Biochemist: How does the starting design, a 68-residue minibinder, sit on its target, a PIN domain-containing protein from Chromatiaceae?

Target: MTYVDTSVLLAMFLNESKTGDTWGWFNRQAPGSTLISKWTLTEIASALGVKRRMQVISDSLHDEVLSKVRQFVQSDFVVLIPDAADFDEAASLCDQWQSGLRAGDALHIAIAERRGMSICTLDGVMSDAATHLEIVVHAP

Starting design: NRRIRNQIESMKLVLKLYLQDLEDAEAAGSGEAKVREITEQYEKVNRELAVALARLEEEDRRERAARQ

Structural biologist: All structures and binding outcomes here are computed, not measured. Binder helix 1 makes most of the contacts. Its N6, Q7 and S10 gather around target W23, while L13 and L17 cover a patch including target V65 and L61. Binder R2, E9 and K16 form salt bridges with target D76, K68 and E64, respectively. Each mutant is compared with the template, the best design so far.

Biochemist: What does S10F+Y18F+Q20E do?

Structural biologist: Binder S10 hydrogen-bonds to target W23 and the M12 backbone, Y18 rests against target N15, and Q20 grazes target V56, S58 and L61. The mutant ranks about the same, so the template stays. F10 lies among target F13, W23 and F72, and the binder shifts. Added aromatic packing may offset the lost hydrogen bonds.

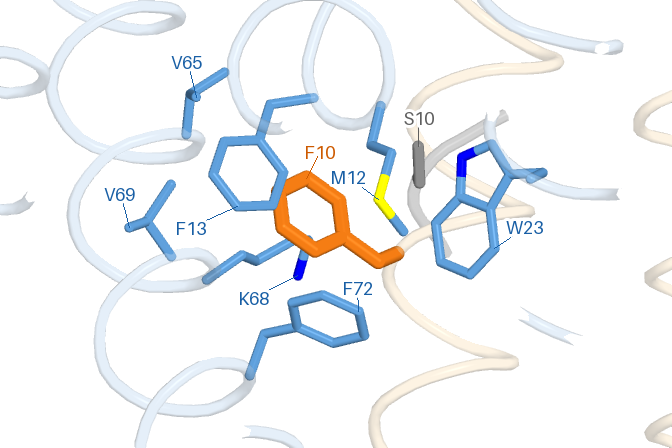
S10F near target F13, W23 and F72, with the old side chain gray, the new one orange and target residues blue. These views use one predicted model apiece and draw its polar contacts as dashes; a bond that most other predictions lack is treated as absent in the text.

Biochemist: And Q20K+Q41V+E48A?

Structural biologist: All three make glancing contacts: Q20 around target S58, Q41 with target S17, and E48 with target G20. This is a far poorer predicted binder. It has no reliable placement, and those light contacts don't explain the loss.

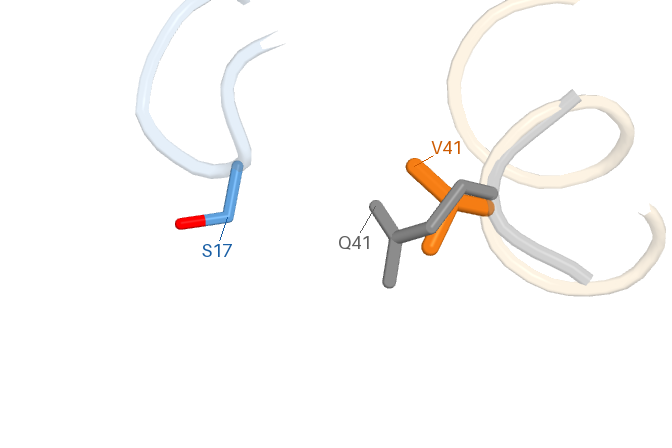
Q41V near target S17, overlaid on the template's pose.

Biochemist: What about S10K alone?

Structural biologist: Besides making its hydrogen bonds, the serine nestles against target F13 and W23. The substitution is predicted to impair binding greatly, leaving the pose uncertain. A long, charged side chain may be hard to accommodate in this template.

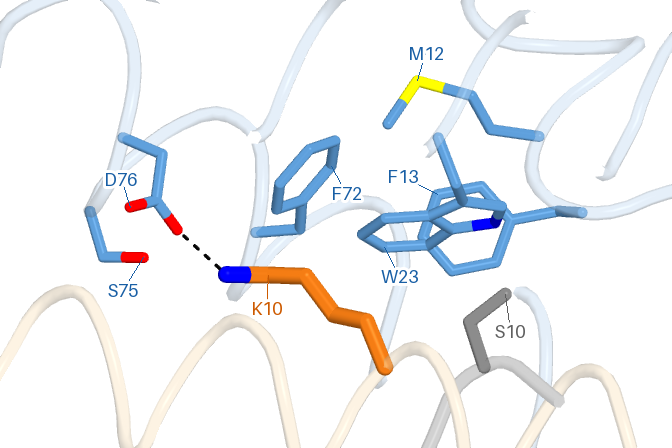
S10K with target M12, F13 and W23.

Biochemist: How does Q7M fare?

Structural biologist: Q7 lies against target W23 and hydrogen-bonds to target N27. The mutant ranks worse. M7 meets target F26 instead, and binder N6 loses its packing with target W23 and F72. That local rearrangement may be the cost.

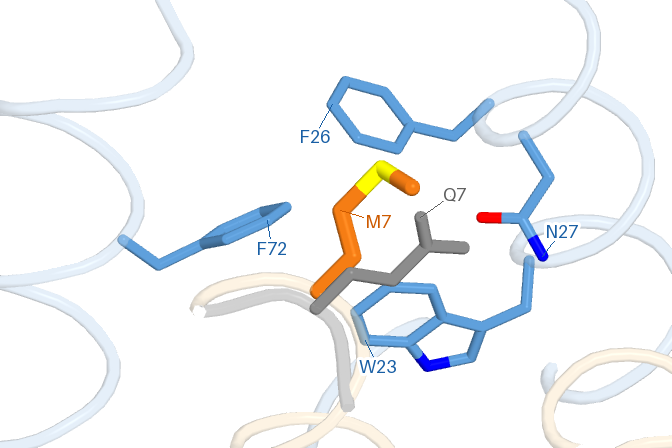
Q7M near target W23, F26 and N27, with the old binder overlaid on the new pose.

Biochemist: And K44L, on helix 2?

Structural biologist: K44 hydrogen-bonds to the backbone of target S17. The predicted effect is strongly negative. Leucine touches target G20, the binder moves, and its R3 loses backbone hydrogen bonds to target N27 and Q29. The lysine may help hold this template in position.

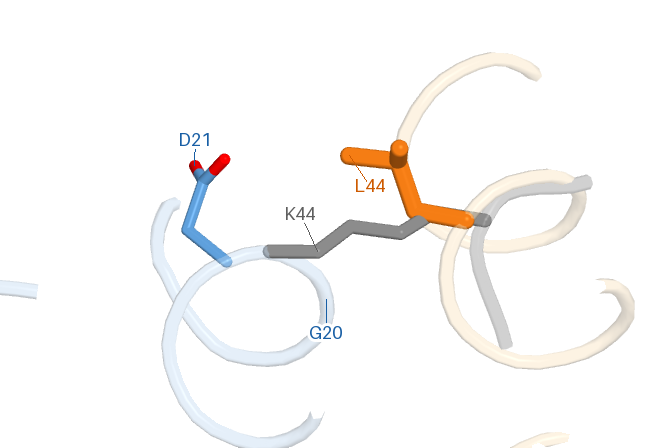
K44L near target G20 and D21, with the old binder overlaid on the new pose.

Biochemist: What happens with Q7M+I8E+V14N?

Structural biologist: Q7 contacts target W23 and N27, I8 has no consistent partner, and V14 sits against target F13, L14 and N15. The mutant ranks better and becomes the template. M7 stays on target W23, N14 retains target N15, and binder V45 gains target T19. Since Q7M alone ranks worse, its companions probably matter, but their contributions can't be separated.

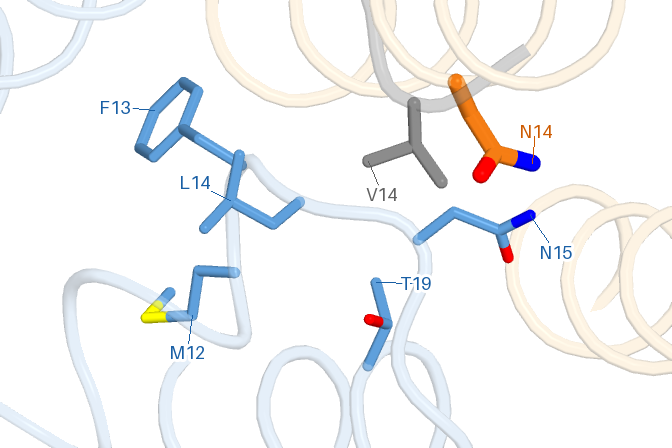
V14N beside target F13, L14 and N15.

Biochemist: What about L13W?

Structural biologist: L13 fits among target F13, E64, V65 and K68. The mutant ranks far worse. No dependable pose emerges, perhaps because tryptophan is too bulky for that space.

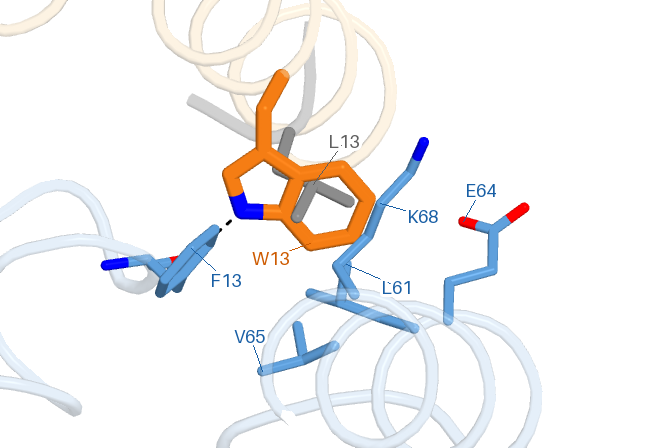
L13W among target F13, E64, V65 and K68.

Biochemist: And R3T+N6Y+V45R?

Structural biologist: R3 bonds to the target backbone at N27 and Q29, N6 touches target W23 and F72 and bonds to D76, and V45 meets target T19. Together the substitutions are predicted to impair binding severely. The placement is unresolved, plausibly because helix 1 loses polar anchors, though no single change can be blamed.

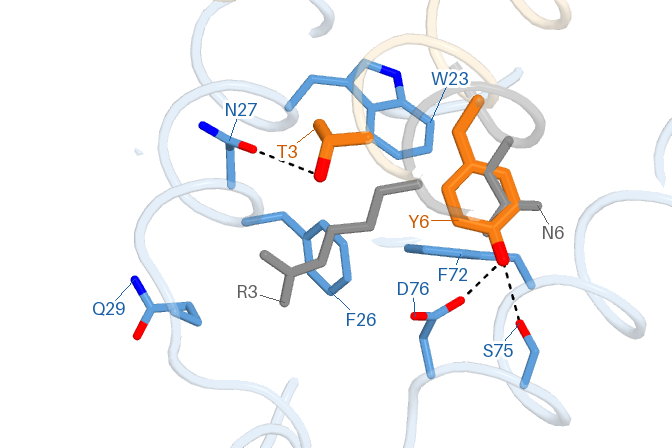
N6Y and R3T with target W23, N27, Q29, F72 and D76.

Biochemist: How about E9N+L17Y+L49I?

Structural biologist: E9 pairs with target K68, L17 contacts target L14 and N15, and L49 touches target T19 and W23. The predicted effect is negative. Y17 reaches further, hydrogen-bonding to the target F13 backbone, but N9 lacks the salt bridge and I49 loses target W23. Those losses may outweigh the gain.

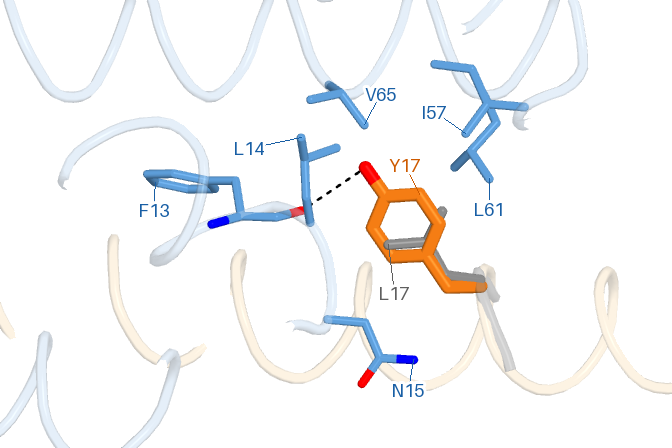
L17Y with target F13, L14, N15 and L61.

Biochemist: What does S10K do on the current template?

Structural biologist: S10 still hydrogen-bonds to target W23 and the M12 backbone. This mutant is a far better predicted binder and becomes the template. K10 bonds to the backbones of target M12 and L14 while lying against W23. Lysine's amine suits backbone carbonyls, and its hydrocarbon stem suits an aromatic face. The same substitution ranks far worse on the starting design, so Q7M+I8E+V14N changes its effect, possibly by making room.

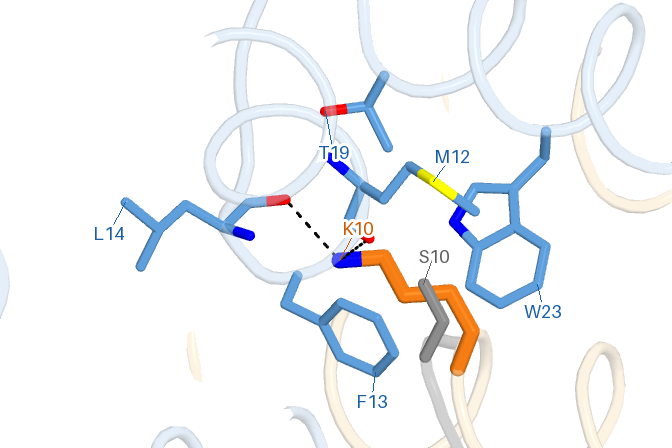
S10K with target M12, L14 and W23.

Biochemist: And D24N+V51A+A52I?

Structural biologist: D24 skims target Q55 and V56, V51 has no regular partner, and A52 just reaches target N27. The combination is predicted to improve binding and is carried forward. N24 hydrogen-bonds to the target V56 backbone, I52 covers target W23 and G24, and binder Q20 gains a bond to the target S58 backbone. Both the hydrogen bonds and the larger nonpolar side chain could contribute.

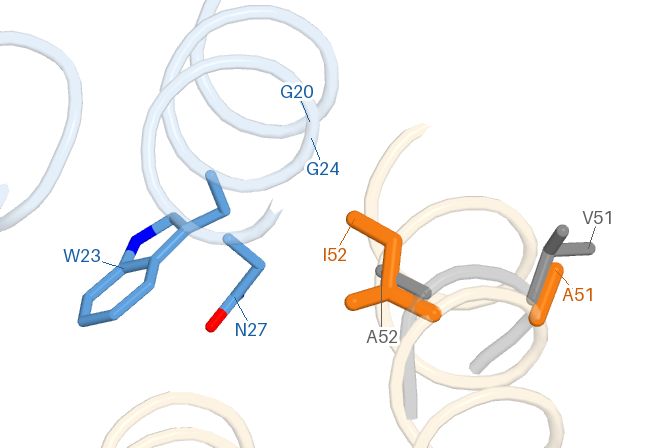
A52I and V51A with target W23, G24 and N27.

Biochemist: What about R2T+K16A+L49K?

Structural biologist: R2 and K16 form salt bridges with target D76 and E64, and L49 leans on target W23. The mutant ranks far worse. Both bridges disappear, and K49 only brushes the target. Losing charge pairing and hydrophobic packing together probably accounts for it.

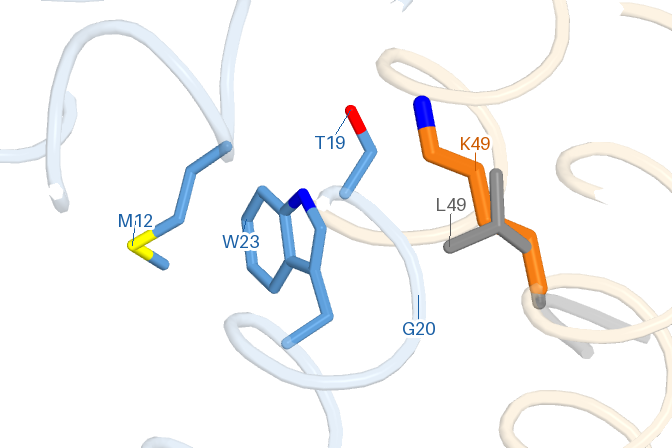
L49K near target M12, T19 and W23.

Biochemist: How does N24R compare?

Structural biologist: N24 bonds to the backbone of target V56. The predicted effect is neutral, and the template keeps asparagine. Arginine bonds to the target Q55 backbone and rests on V56, apparently an even exchange.

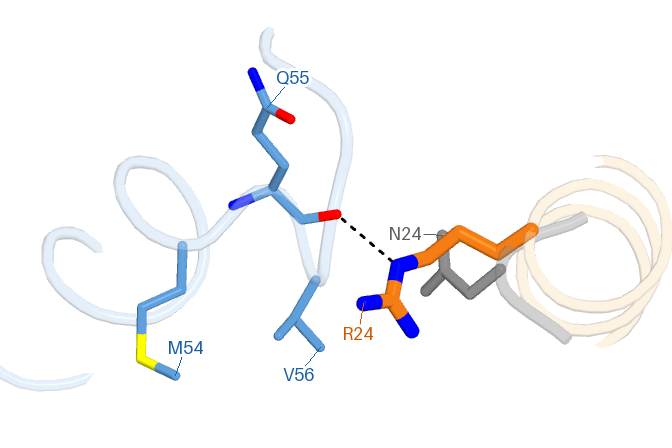
N24R beside target Q55 and V56.

Biochemist: And K16R?

Structural biologist: K16 pairs with target E64. The mutant ranks about the same, so lysine stays. Arginine preserves the salt bridge and adds contact with target L61, suggesting that either positive side chain serves.

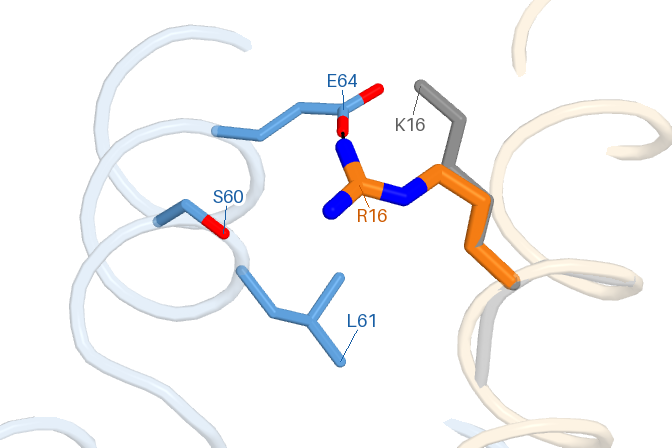
K16R beside target L61 and E64.

Biochemist: What happens with N14Y+D21A+A51P?

Structural biologist: Binder N14 and D21 lightly touch target N15, while A51 makes no lasting contact. This is a much poorer predicted binder, with no trustworthy pose. The old contacts explain little, though proline could distort helix 2 or tyrosine could crowd the target loop.

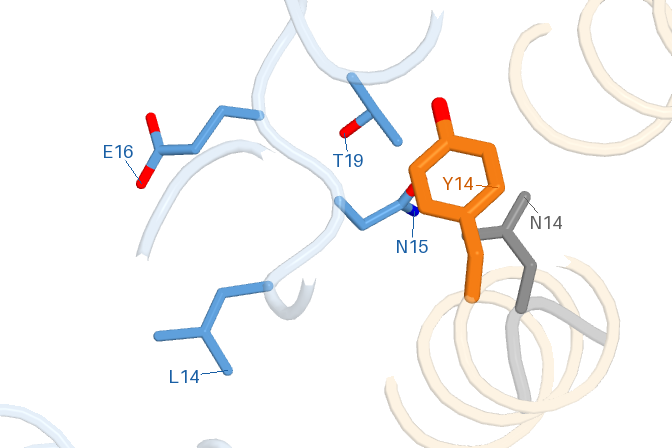
N14Y near target L14, N15 and E16.

Biochemist: And N6R+E9W+K44S?

Structural biologist: N6 hydrogen-bonds to target D76, E9 pairs with target K68, and K44 now only grazes target S17. The mutant ranks worse. R6 gains a salt bridge to target D76, and W9 contacts target F13, W23 and K68. However, the bridge to K68 goes, as does binder R3's bond to target Q29, and the extra packing may not compensate.

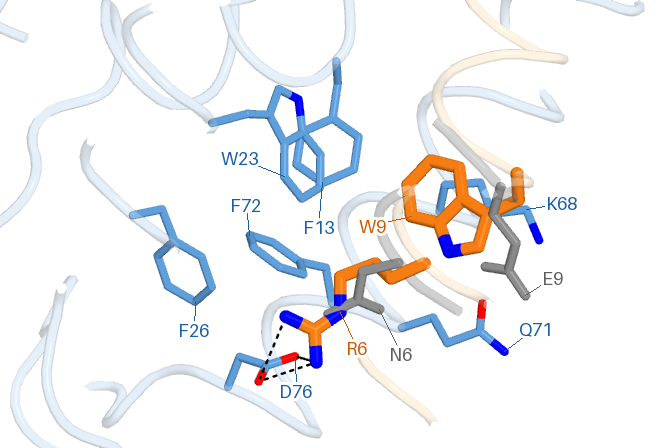
N6R and E9W with target F13, W23, K68 and D76.

Biochemist: What about R2H+Q20I+N24H?

Structural biologist: R2 pairs with target D76, while Q20 and N24 bond to the target backbone at S58 and V56. The predicted effect is strongly negative. The binder can't be placed with confidence, perhaps because anchors at both ends of helix 1 change at once.

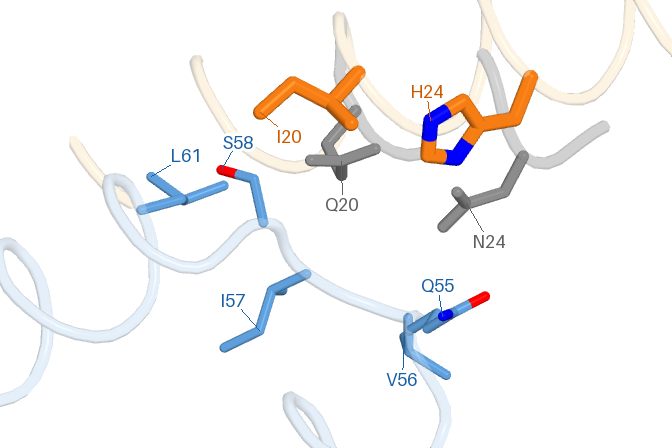
Q20I and N24H near target V56, I57 and S58, overlaid on the template's pose.

Biochemist: And N6Q+K10D+K16M?

Structural biologist: N6 bonds to target D76, K10 to the target M12 and L14 backbones, and K16 pairs with target E64. The mutant ranks far worse, and its pose is uncertain. Aspartate cannot donate lysine's hydrogen bonds and methionine cannot form a salt bridge, so either could contribute, as could the longer side chain at position 6.

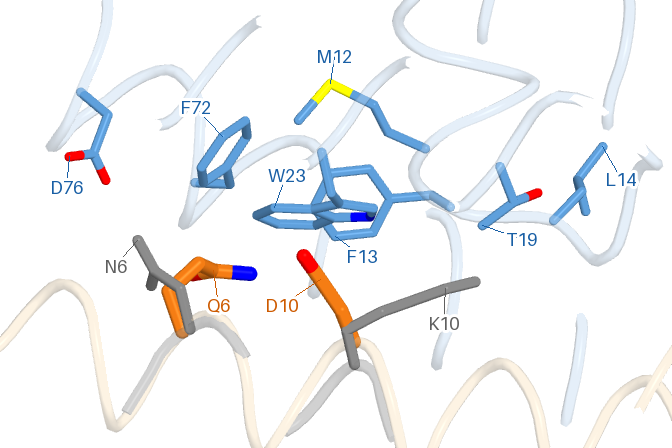
K10D and N6Q near target M12, L14, W23 and D76, overlaid on the template's pose.

Biochemist: Which design is best overall?

Structural biologist: The one carrying Q7M+I8E+S10K+V14N+D24N+V51A+A52I. It is a far better predicted binder than the start, with a confidently modelled interface.

Final design: NRRIRNMEEKMKLNLKLYLQDLENAEAAGSGEAKVREITEQYEKVNRELAAILARLEEEDRRERAARQ

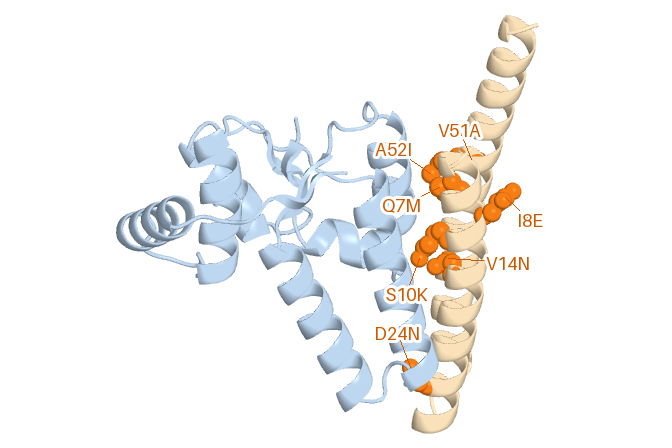
The final complex, with the target pale blue, the binder pale orange and side chains that differ from the start as orange spheres.

Biochemist: So what does this target want from a binder?

Structural biologist: The predictions favor a helix 1 that hydrogen-bonds to the target backbone through R3, K10, Q20 and N24. Lysine at position 10 is the clearest single gain, but it depends on the surrounding sequence. Around target W23, they favor nonpolar M7, L49 and I52 beside a small, polar N6, with leucines at binder positions 13 and 17 covering target V65 and L61. Binder R2, E9 and K16 supply charges opposite to target D76, K68 and E64, and arginine serves equally well at binder position 16 or 24.

They disfavor tryptophan at binder position 13 and, on the starting design, leucine at 44. Mutants that remove salt bridges or put proline in helix 2 also rank worse, although that evidence comes from combined substitutions. Extra aromatic contact brings no predicted gain in the mutants that also give up polar anchors.